# Designing a minibinder against a Sphingopyxis SRPBCC family protein

Target, an SRPBCC family protein from Sphingopyxis: MAPDHQAAEAGSTDVMDVQAEFSIEIDAPCSVVWEKVVNLADRPTLKSFSPLTGNWPSETASALVVMDKGTDMIRTETVVKMVPGERFLLKVEAPDSGILAWLDHRIRSSARGSELTMSVIVSVKAPDASIDREAYIAATIDALEQTLTGYRAKVAERI

Starting binder: MNPINYDRVFKAIKGKLTKKEKKVFRKLAKKYRKEYPGEFDDFFDPFFVYVQFLREFKKEIKKLK

The predicted pose of the binder on its target:
Amino acid sequence: MAPDHQAAEAGSTDVMDVQAEFSIEIDAPCSVVWEKVVNLADRPTLKSFSPLTGNWPSETASALVVMDKGTDMIRTETVVKMVPGERFLLKVEAPDSGILAWLDHRIRSSARGSELTMSVIVSVKAPDASIDREAYIAATIDALEQTLTGYRAKVAERI
Amino acid sequence: MNPINYDRVFKAIKGKLTKKEKKVFRKLAKKYRKEYPGEFDDFFDPFFVYVQFLREFKKEIKKLK
């Protein structure tokens, strides 16, 4: 039920929904890109990645992720859809931070290797009443672009 | 791995900010670059920092008239 953000308070004054998508080319096979996309435990900036249910990255698997910023950055990630080498869709819940997100990864072959597309739908609990929508859109796009650039760099380090 | 790019957000909203608000933004961005120098590993590492930054920015500009 990834696209349920319209029913999840899209009309509420207390919630701001942001959508963004970005794609890059990576000079590596889809299987190599896939391994970097699903291996969250290989991330040096996290304090912890703790499996809760299932066998990551299988569908329905979930994990508790703690950032190095302490308790305010605790999130649960759940695999909603997984097609090996092709698609990895996560539901991300950080209720203490007022964030609910659907983070999608799609990988397909291209002439130079792979095209990795990341799409996100984020619901951010306001009242951040005097910051306009443009600030959150710009922040979301920056986070997507940096994440994709990071995947390209990680792949290049391992090849 | 890249640091968080506060200039992208600033460019998106600077036309709606007063001179005092721009100064607050830049001062806060300098603070956040030091406190969260940021190695960029996944979408949510920088995104949570952005959300915290924007919420604090709103609090700081409310202290202005």
């Amino acid at each position: 039920m990834a696209p349920d953000h319209q029913a999840a308070e899209a009309g509420s004054t207390d919630v701001m929904d942001v959508q963004a998508e970005f794609s890059i080319e990576i000079d590596a096979p889809c299987s190599v890109v896939w391994e970097k996309v699903v291996n969250l435990a290989d991330r040096p900036t996290l304090k912890s990645f703790s499996p809760l249910t299932g066998n990551w990255p299988s569908e329905t698997a979930s994990a508790l992720v703690v950032m190095d910023k302490g308790t305010d950055m605790i999130r649960t990630e759940t695999v909603v859809k997984m097609v090996p080498g092709e698609r990895f869709l996560l539901k991300v819940e950080a209720p203490d931070s007022g964030i609910l997100a659907w983070l999608d990864h799609r990988i397909r072959s291209s002439a130079r290797g792979s095209e990795l597309t990341m799409s996100v739908i984020v619901s951010v609990k306001a009242p951040d009443a005097s910051i306009d929508r443009e600030a959150y859109i710009a922040a979301t796009i920056d986070a997507l672009e940096q994440t994709l650039t990071g995947y390209r760099a990680k792949v290049a380090e391992r090849i | 791995m890249n640091p968080i790019n506060y200039d992208r957000v600033f460019k998106a909203i600077k036309g709606k900010l007063t001179k005092k608000e721009k100064k607050v933004f830049r001062k806060l961005a300098k603070k956040y670059r030091k406190e969260y120098p940021g190695e960029f590993d996944d979408f949510f590492d920088p995104f949570f920092v952005y959300v915290q930054f924007l919420r604090e920015f709103k609090k700081e500009i409310k202290k202005l008239k």

All structures and all gains or losses in binding described here were computed, and none was checked by experiment.

## The far end of the binder's third helix

The first design combined Leu54Gln and Arg55Asn. Leu54 had rested on target Ala135 and Tyr136, while Arg55 hydrogen-bonded to the backbone of target Ser97 and Lys125. Predicted binding was greatly reduced, and the pair was dropped. The complex could not be modelled reliably, perhaps because glutamine suited the nonpolar patch poorly or asparagine was too short to reach the backbone.

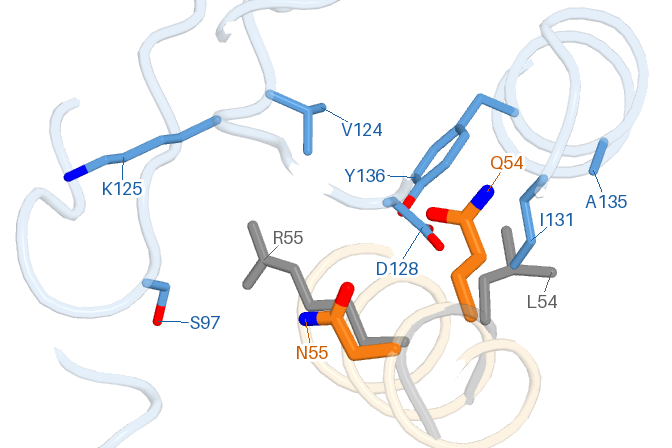
Leu54Gln and Arg55Asn laid onto the earlier pose near target Ser97, Lys125, Ala135 and Tyr136, with old side chains gray, new ones orange and target residues blue. Here and below, any dashes link polar atoms that lie close in one sampled model; the text counts only contacts that most of the models share.

Next came Lys58Phe, at a lysine that only grazed target Asp128. Predicted affinity rose, and this became the current lead. The ring lay against target Ser130, Ile131 and Asp132, probably adding buried surface where the flexible lysine had offered little.

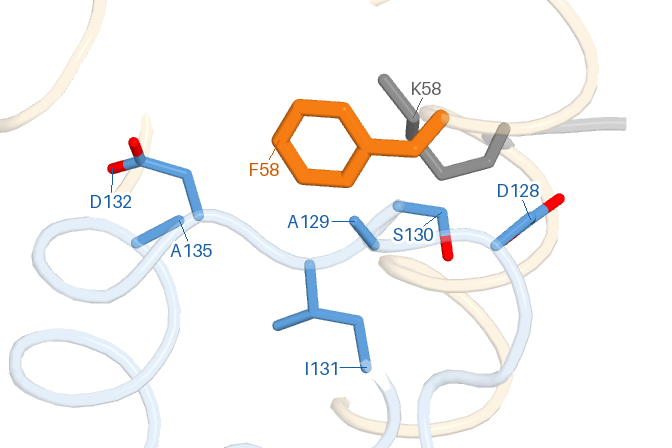
Lys58Phe with target Asp128, Ser130, Ile131 and Asp132.

Leu54Met and Phe58Leu then altered both that ring and the leucine on target Ala135 and Tyr136. The design was far inferior by the score. Met54 kept the same partners, but Leu58 reached only target Ile131. Lost coverage may have mattered, though methionine's flexibility could also have contributed.

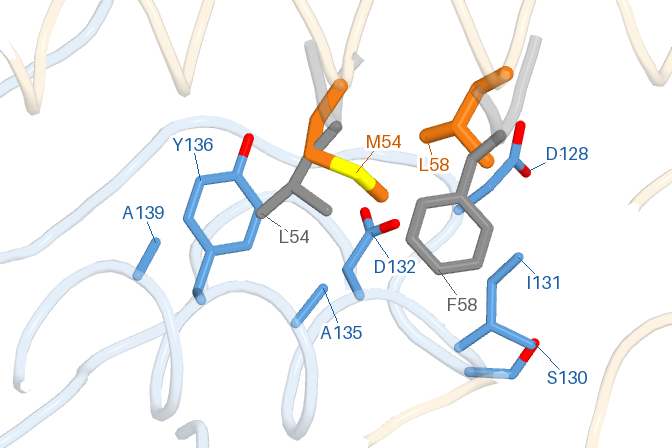
Leu54Met and Phe58Leu with target Ile131, Asp132, Ala135 and Tyr136.

## The hydrophobic pocket and the loop beside it

Phe43Trp was paired with Gln52Tyr. Phe43 had filled a target pocket between strand residues Leu103, Met118, Val120 and Val122 and helix residues Thr140, Ala143, Leu144 and Thr147; Gln52 just brushed target Thr71. The predicted effect was negative. Tyr52 found target Met73, but Trp43 retained only Leu103, Met118 and Thr147, suggesting that the larger ring could not seat the same way.

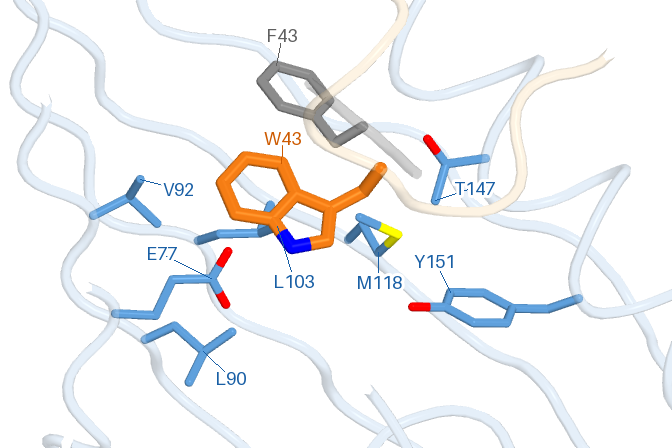
Phe43Trp with target Leu103, Met118 and Thr147.

The following design made Asp42Tyr and Tyr50Phe. Asp42 had formed salt bridges with target Arg43 and Arg75, and Tyr50 lay on target Ala139 and Asp142, hydrogen-bonding to the latter. Predicted affinity fell sharply. Tyr42 traded the salt bridges for packing and a hydrogen bond to target Glu77, while Phe50 kept only Ala139. The missing hydroxyl at 50 was a plausible cost, but it was not tested alone.

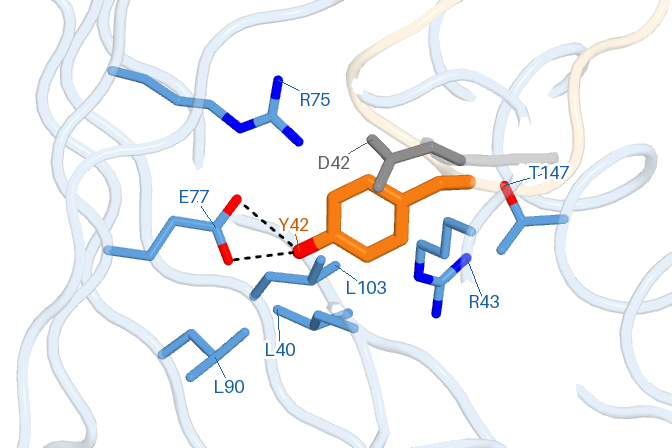
Asp42Tyr with target Leu40, Arg43, Arg75, Glu77 and Leu103.

Tyr36Ser and Asp41Trp replaced a tyrosine touching target Gly70 and an aspartate that paired with target Lys36 and lay against Pro44 and Thr45. Predicted binding was essentially unchanged, so the lead stayed. Ser36 made no lasting contact, whereas Trp41 leaned on target Arg43, Pro44 and Lys154. The new packing may have offset the losses.

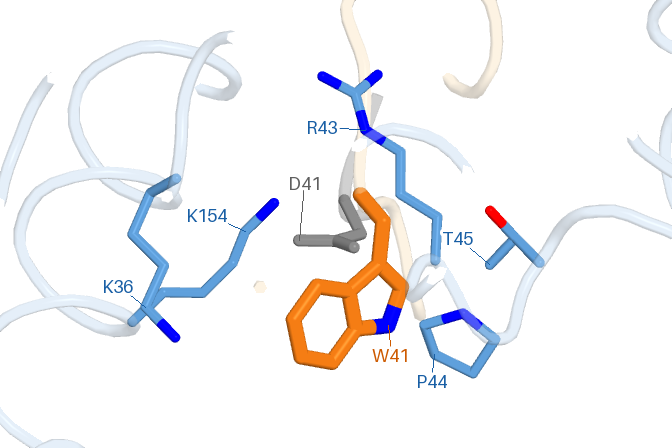
Asp41Trp with target Lys36, Arg43, Pro44 and Lys154.

## The binder's N-terminal region and the pocket rim

Ile4Ser and Ala12Val changed two marginal residues, Ile4 near target Asp142 and Gln146, and Ala12 near target Glu134 and Ala138. They were predicted to be harmful together. Val12 settled against both neighbours, but Ser4 made no stable contact, and binder Pro3 and Asn5 lost their backbone hydrogen bonds to the target. The N-terminus may have loosened, or valine may have shifted the first helix.

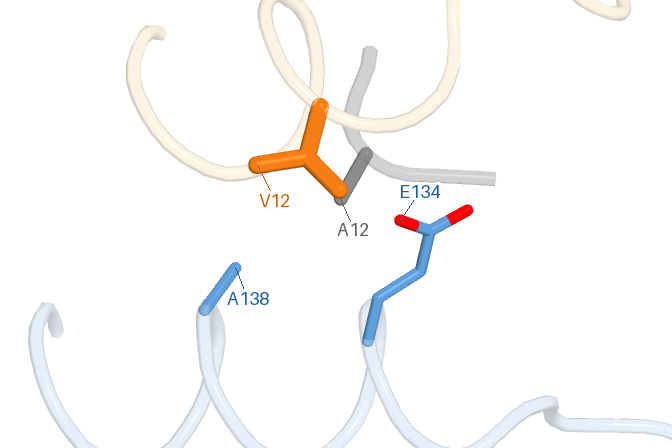
Ala12Val with target Glu134 and Ala138.

Pro3Ile came with Phe48Leu. The Pro3 backbone had bonded to target Gln146, and Phe48 spanned target Met67, Met73, Ser97 and Ile99. Predicted binding was reduced. Ile3 preserved the hydrogen bond, while Leu48 touched only Met73, making the smaller side chain at 48 the likelier cause.

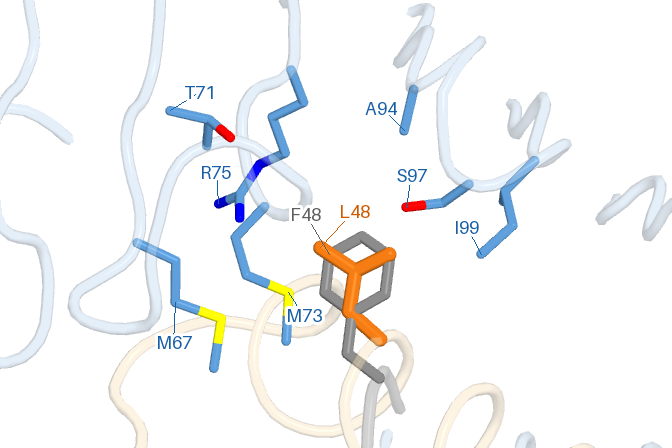
Phe48Leu with target Met67, Met73, Ser97 and Ile99.

Pro37Ser changed a loop residue with no consistent target partner. It was predicted to be harmless, but was not kept. Serine only skimmed target Lys69, as might be expected at a position contributing little packing.

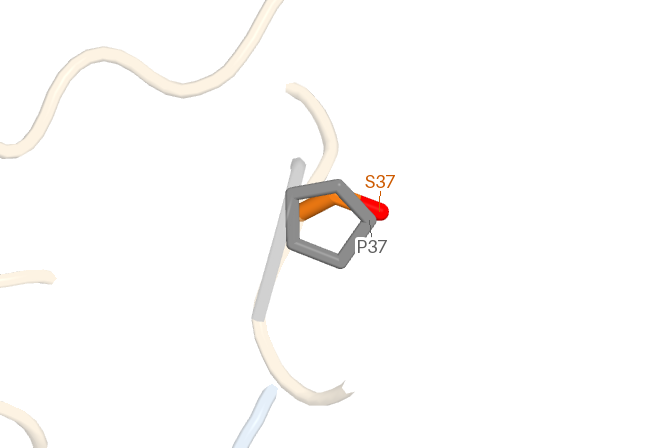
Pro37Ser, with no target residue close enough to be drawn.

Ile4Ser returned with Phe48Ile, altering the light contact near target Gln146 and the ring spanning target Met67, Met73, Ser97 and Ile99. This design was inferior by the score. Like leucine, Ile48 reached only Met73, and the backbone bonds from binder Pro3 and Asn5 vanished again. Either change could have been responsible.

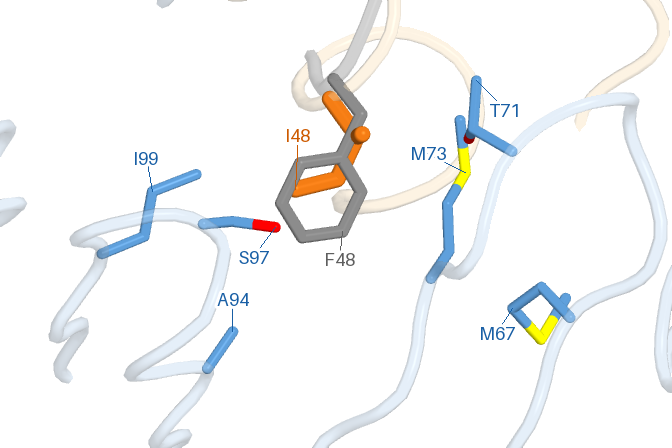
Phe48Ile with target Met67, Met73, Ser97 and Ile99.

Ala12Tyr, on its own, enlarged the residue sitting just off target Glu134 and Ala138. Predicted affinity fell. Tyrosine met only Ala138, while binder Tyr36 and Phe58 lost contacts elsewhere. Extra bulk facing the target helix may have nudged the binder out of position.

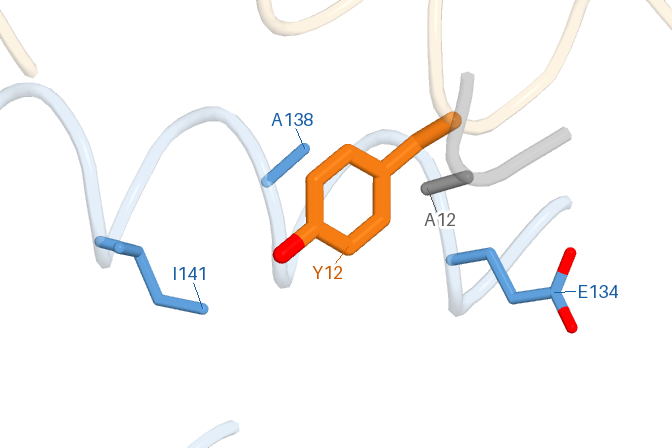
Ala12Tyr with target Glu134, Ala138 and Ile141.

## The front of the third helix

Phe43Arg and Asp45Thr replaced the pocket-filling ring and an aspartate that hydrogen-bonded to target Thr45 and touched Met67. The predicted effect was strongly negative, and no dependable binding pose emerged. Burying a charge among nonpolar side chains would be costly, although the change at 45 may have added to the damage.

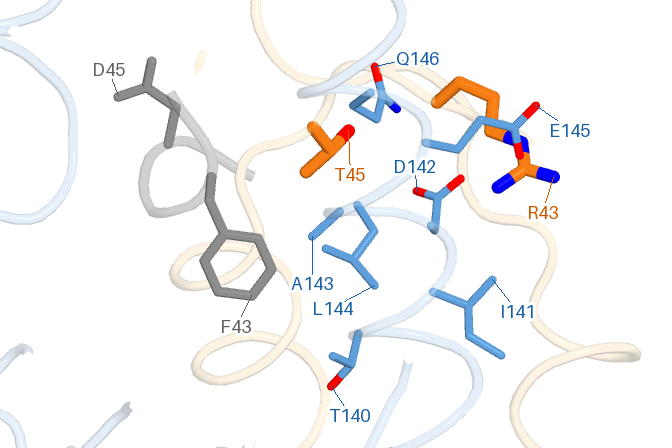
Phe43Arg and Asp45Thr laid onto the earlier pose, near target Thr140, Ala143 and Leu144.

Met1Ser was combined with Pro46Ile. Met1 had no regular partner, and Pro46 sat on target Ala143. The pair was predicted to be helpful and became the current lead. Ser1 remained free and Ile46 still sat on Ala143, so their own contacts did not explain the gain. Binder Glu39 and Phe40 newly engaged target Lys69, hinting that removing the proline let the preceding loop resettle.

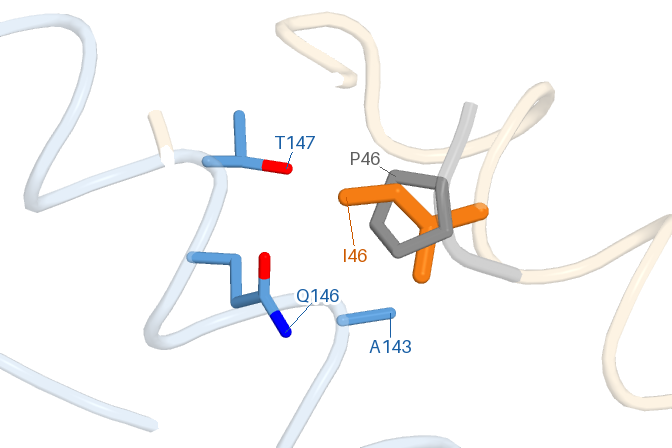
Pro46Ile with target Ala143, Gln146 and Thr147.

Pro3Gln and Phe47Leu followed, at the proline bonded through its backbone to target Gln146 and the ring on target Ile99, Val122 and Thr140. Predicted binding was about the same, and neither was carried forward. Gln3 only grazed Gln146, while Leu47 contacted target Val122 and Tyr136. Leucine apparently supplied enough nonpolar surface here.

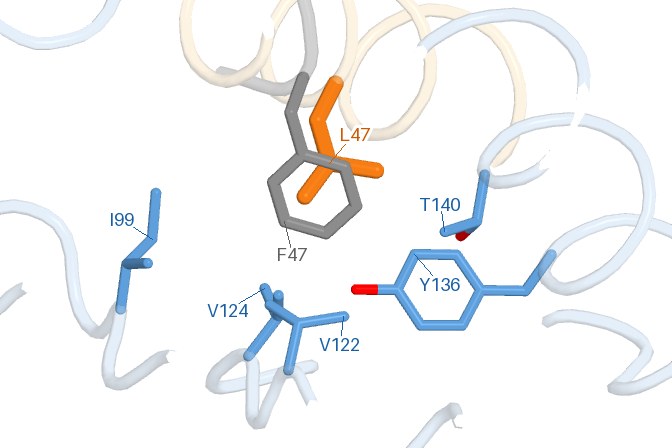
Phe47Leu with target Ile99, Val122, Tyr136 and Thr140.

Phe48Tyr added a hydroxyl to a ring that, in this lead, touched target Thr71, Met73 and Ser97. The predicted effect was neutral, and Phe48 stayed. Tyrosine held on to both Met73 and Ser97, unlike leucine or isoleucine, which suggested that the ring's reach was what counted.

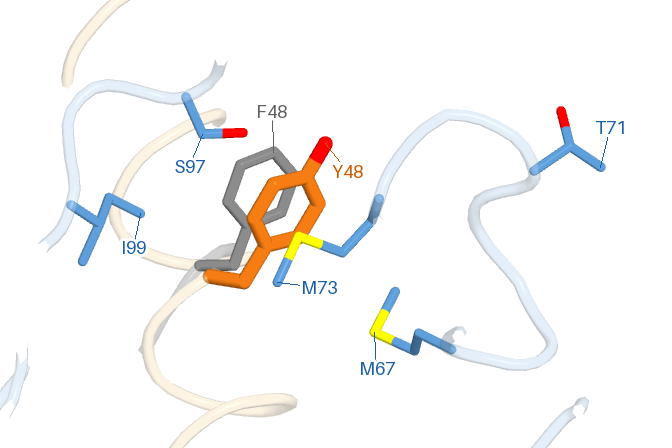
Phe48Tyr with target Thr71, Met73 and Ser97.

## The charged patch and neighbouring aromatics

Glu35Lys was tried with Asp42Tyr. Glu35 had no persistent contact; Asp42 paired with target Arg43 and Arg75 and touched Met67, but also sat near the like-charged Glu77. Predicted binding was improved, making this the current lead. Lys35 lightly touched target Gly70 and Thr71, and Tyr42 both packed against and hydrogen-bonded to target Arg43 and Glu77. Replacing repulsion with a hydrogen bond may have helped, though Lys35 could share the credit. The result also cast more suspicion on Tyr50Phe in the earlier pairing. The backbone bonds from binder Pro3 and Asn5 disappeared as Asn2 bonded to target Gln146, so they seemed replaceable.

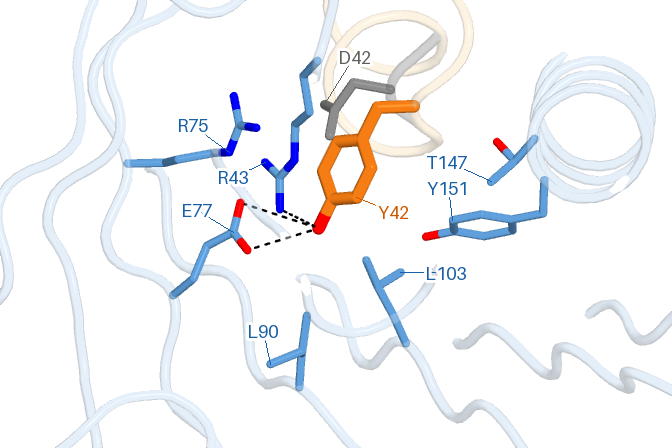
Asp42Tyr with target Arg43, Arg75 and Glu77.

Phe43Met and Phe48Leu removed the ring in the pocket and the one on target Met67, Met73 and Ser97. Predicted affinity fell. Met43 retained much of the pocket but missed target Leu103 and Val122, and Leu48 again reached only Met73. Both probably covered their sites less well.

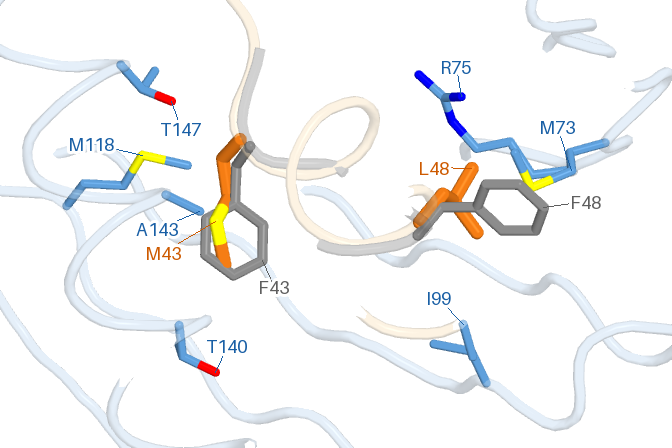
Phe43Met and Phe48Leu with target Met73, Met118, Thr140 and Thr147.

Tyr42Ser and Phe47Lys replaced the tyrosine on target Arg43 and Glu77 and the ring on target Ile99, Val122, Val124 and Thr140. They were predicted to be very harmful, and the lead stood. Ser42 touched target Met67 and bonded to Arg75, but Lys47 made only glancing contacts. A charge likely suited that nonpolar site poorly, and losing the tyrosine may have compounded it.

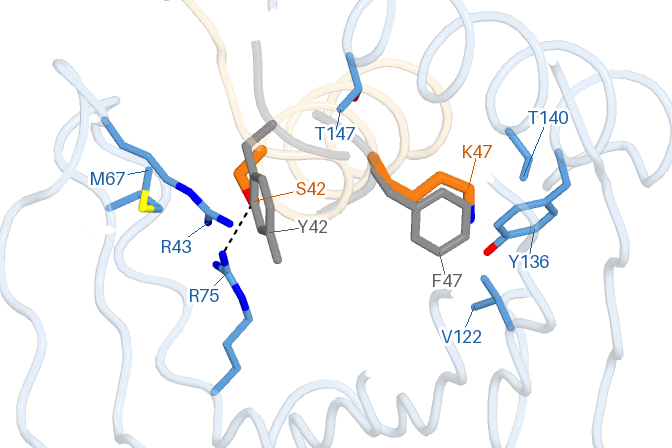
Tyr42Ser and Phe47Lys with target Arg43, Arg75, Val122 and Thr140.

## What this target wants from a binder

The best design carried Met1Ser, Glu35Lys, Asp42Tyr, Pro46Ile and Lys58Phe. It was far superior to the start by the score, with a confidently modelled interface.

Its sequence: SNPINYDRVFKAIKGKLTKKEKKVFRKLAKKYRKKYPGEFDYFFDIFFVYVQFLREFFKEIKKLK

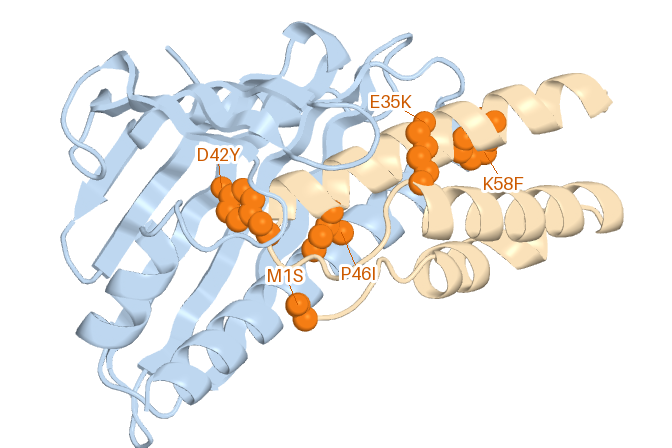
The final complex, with the target pale blue, the binder pale orange and side chains that differ from the start as orange spheres.

The predictions favor a hydrophobic third helix lodged between the target's strands and long helix. On the binder, position 43 did best with phenylalanine, 47 tolerated phenylalanine or leucine, and 48 preferred an aromatic ring, either phenylalanine or tyrosine. Phe44 also packed against the strands but was never varied. Phe58, on target Ile131, was the one gain traced to a single change.

Around that core, the predictions favor keeping binder Tyr50 bonded to target Asp142, Leu54 on target Ala135 and Tyr136, and Arg55 reaching the target backbone. They also support Tyr42 at target Arg43 and Glu77, and Ile46 on target Ala143. All of this evidence came from paired changes. Binder positions 36, 37 and 41 looked more forgiving.

The predictions argue against bulk at binder position 12 and, less directly, against charges at 43 or 47, tryptophan or methionine at 43, aliphatic residues at 48, and serine at 4.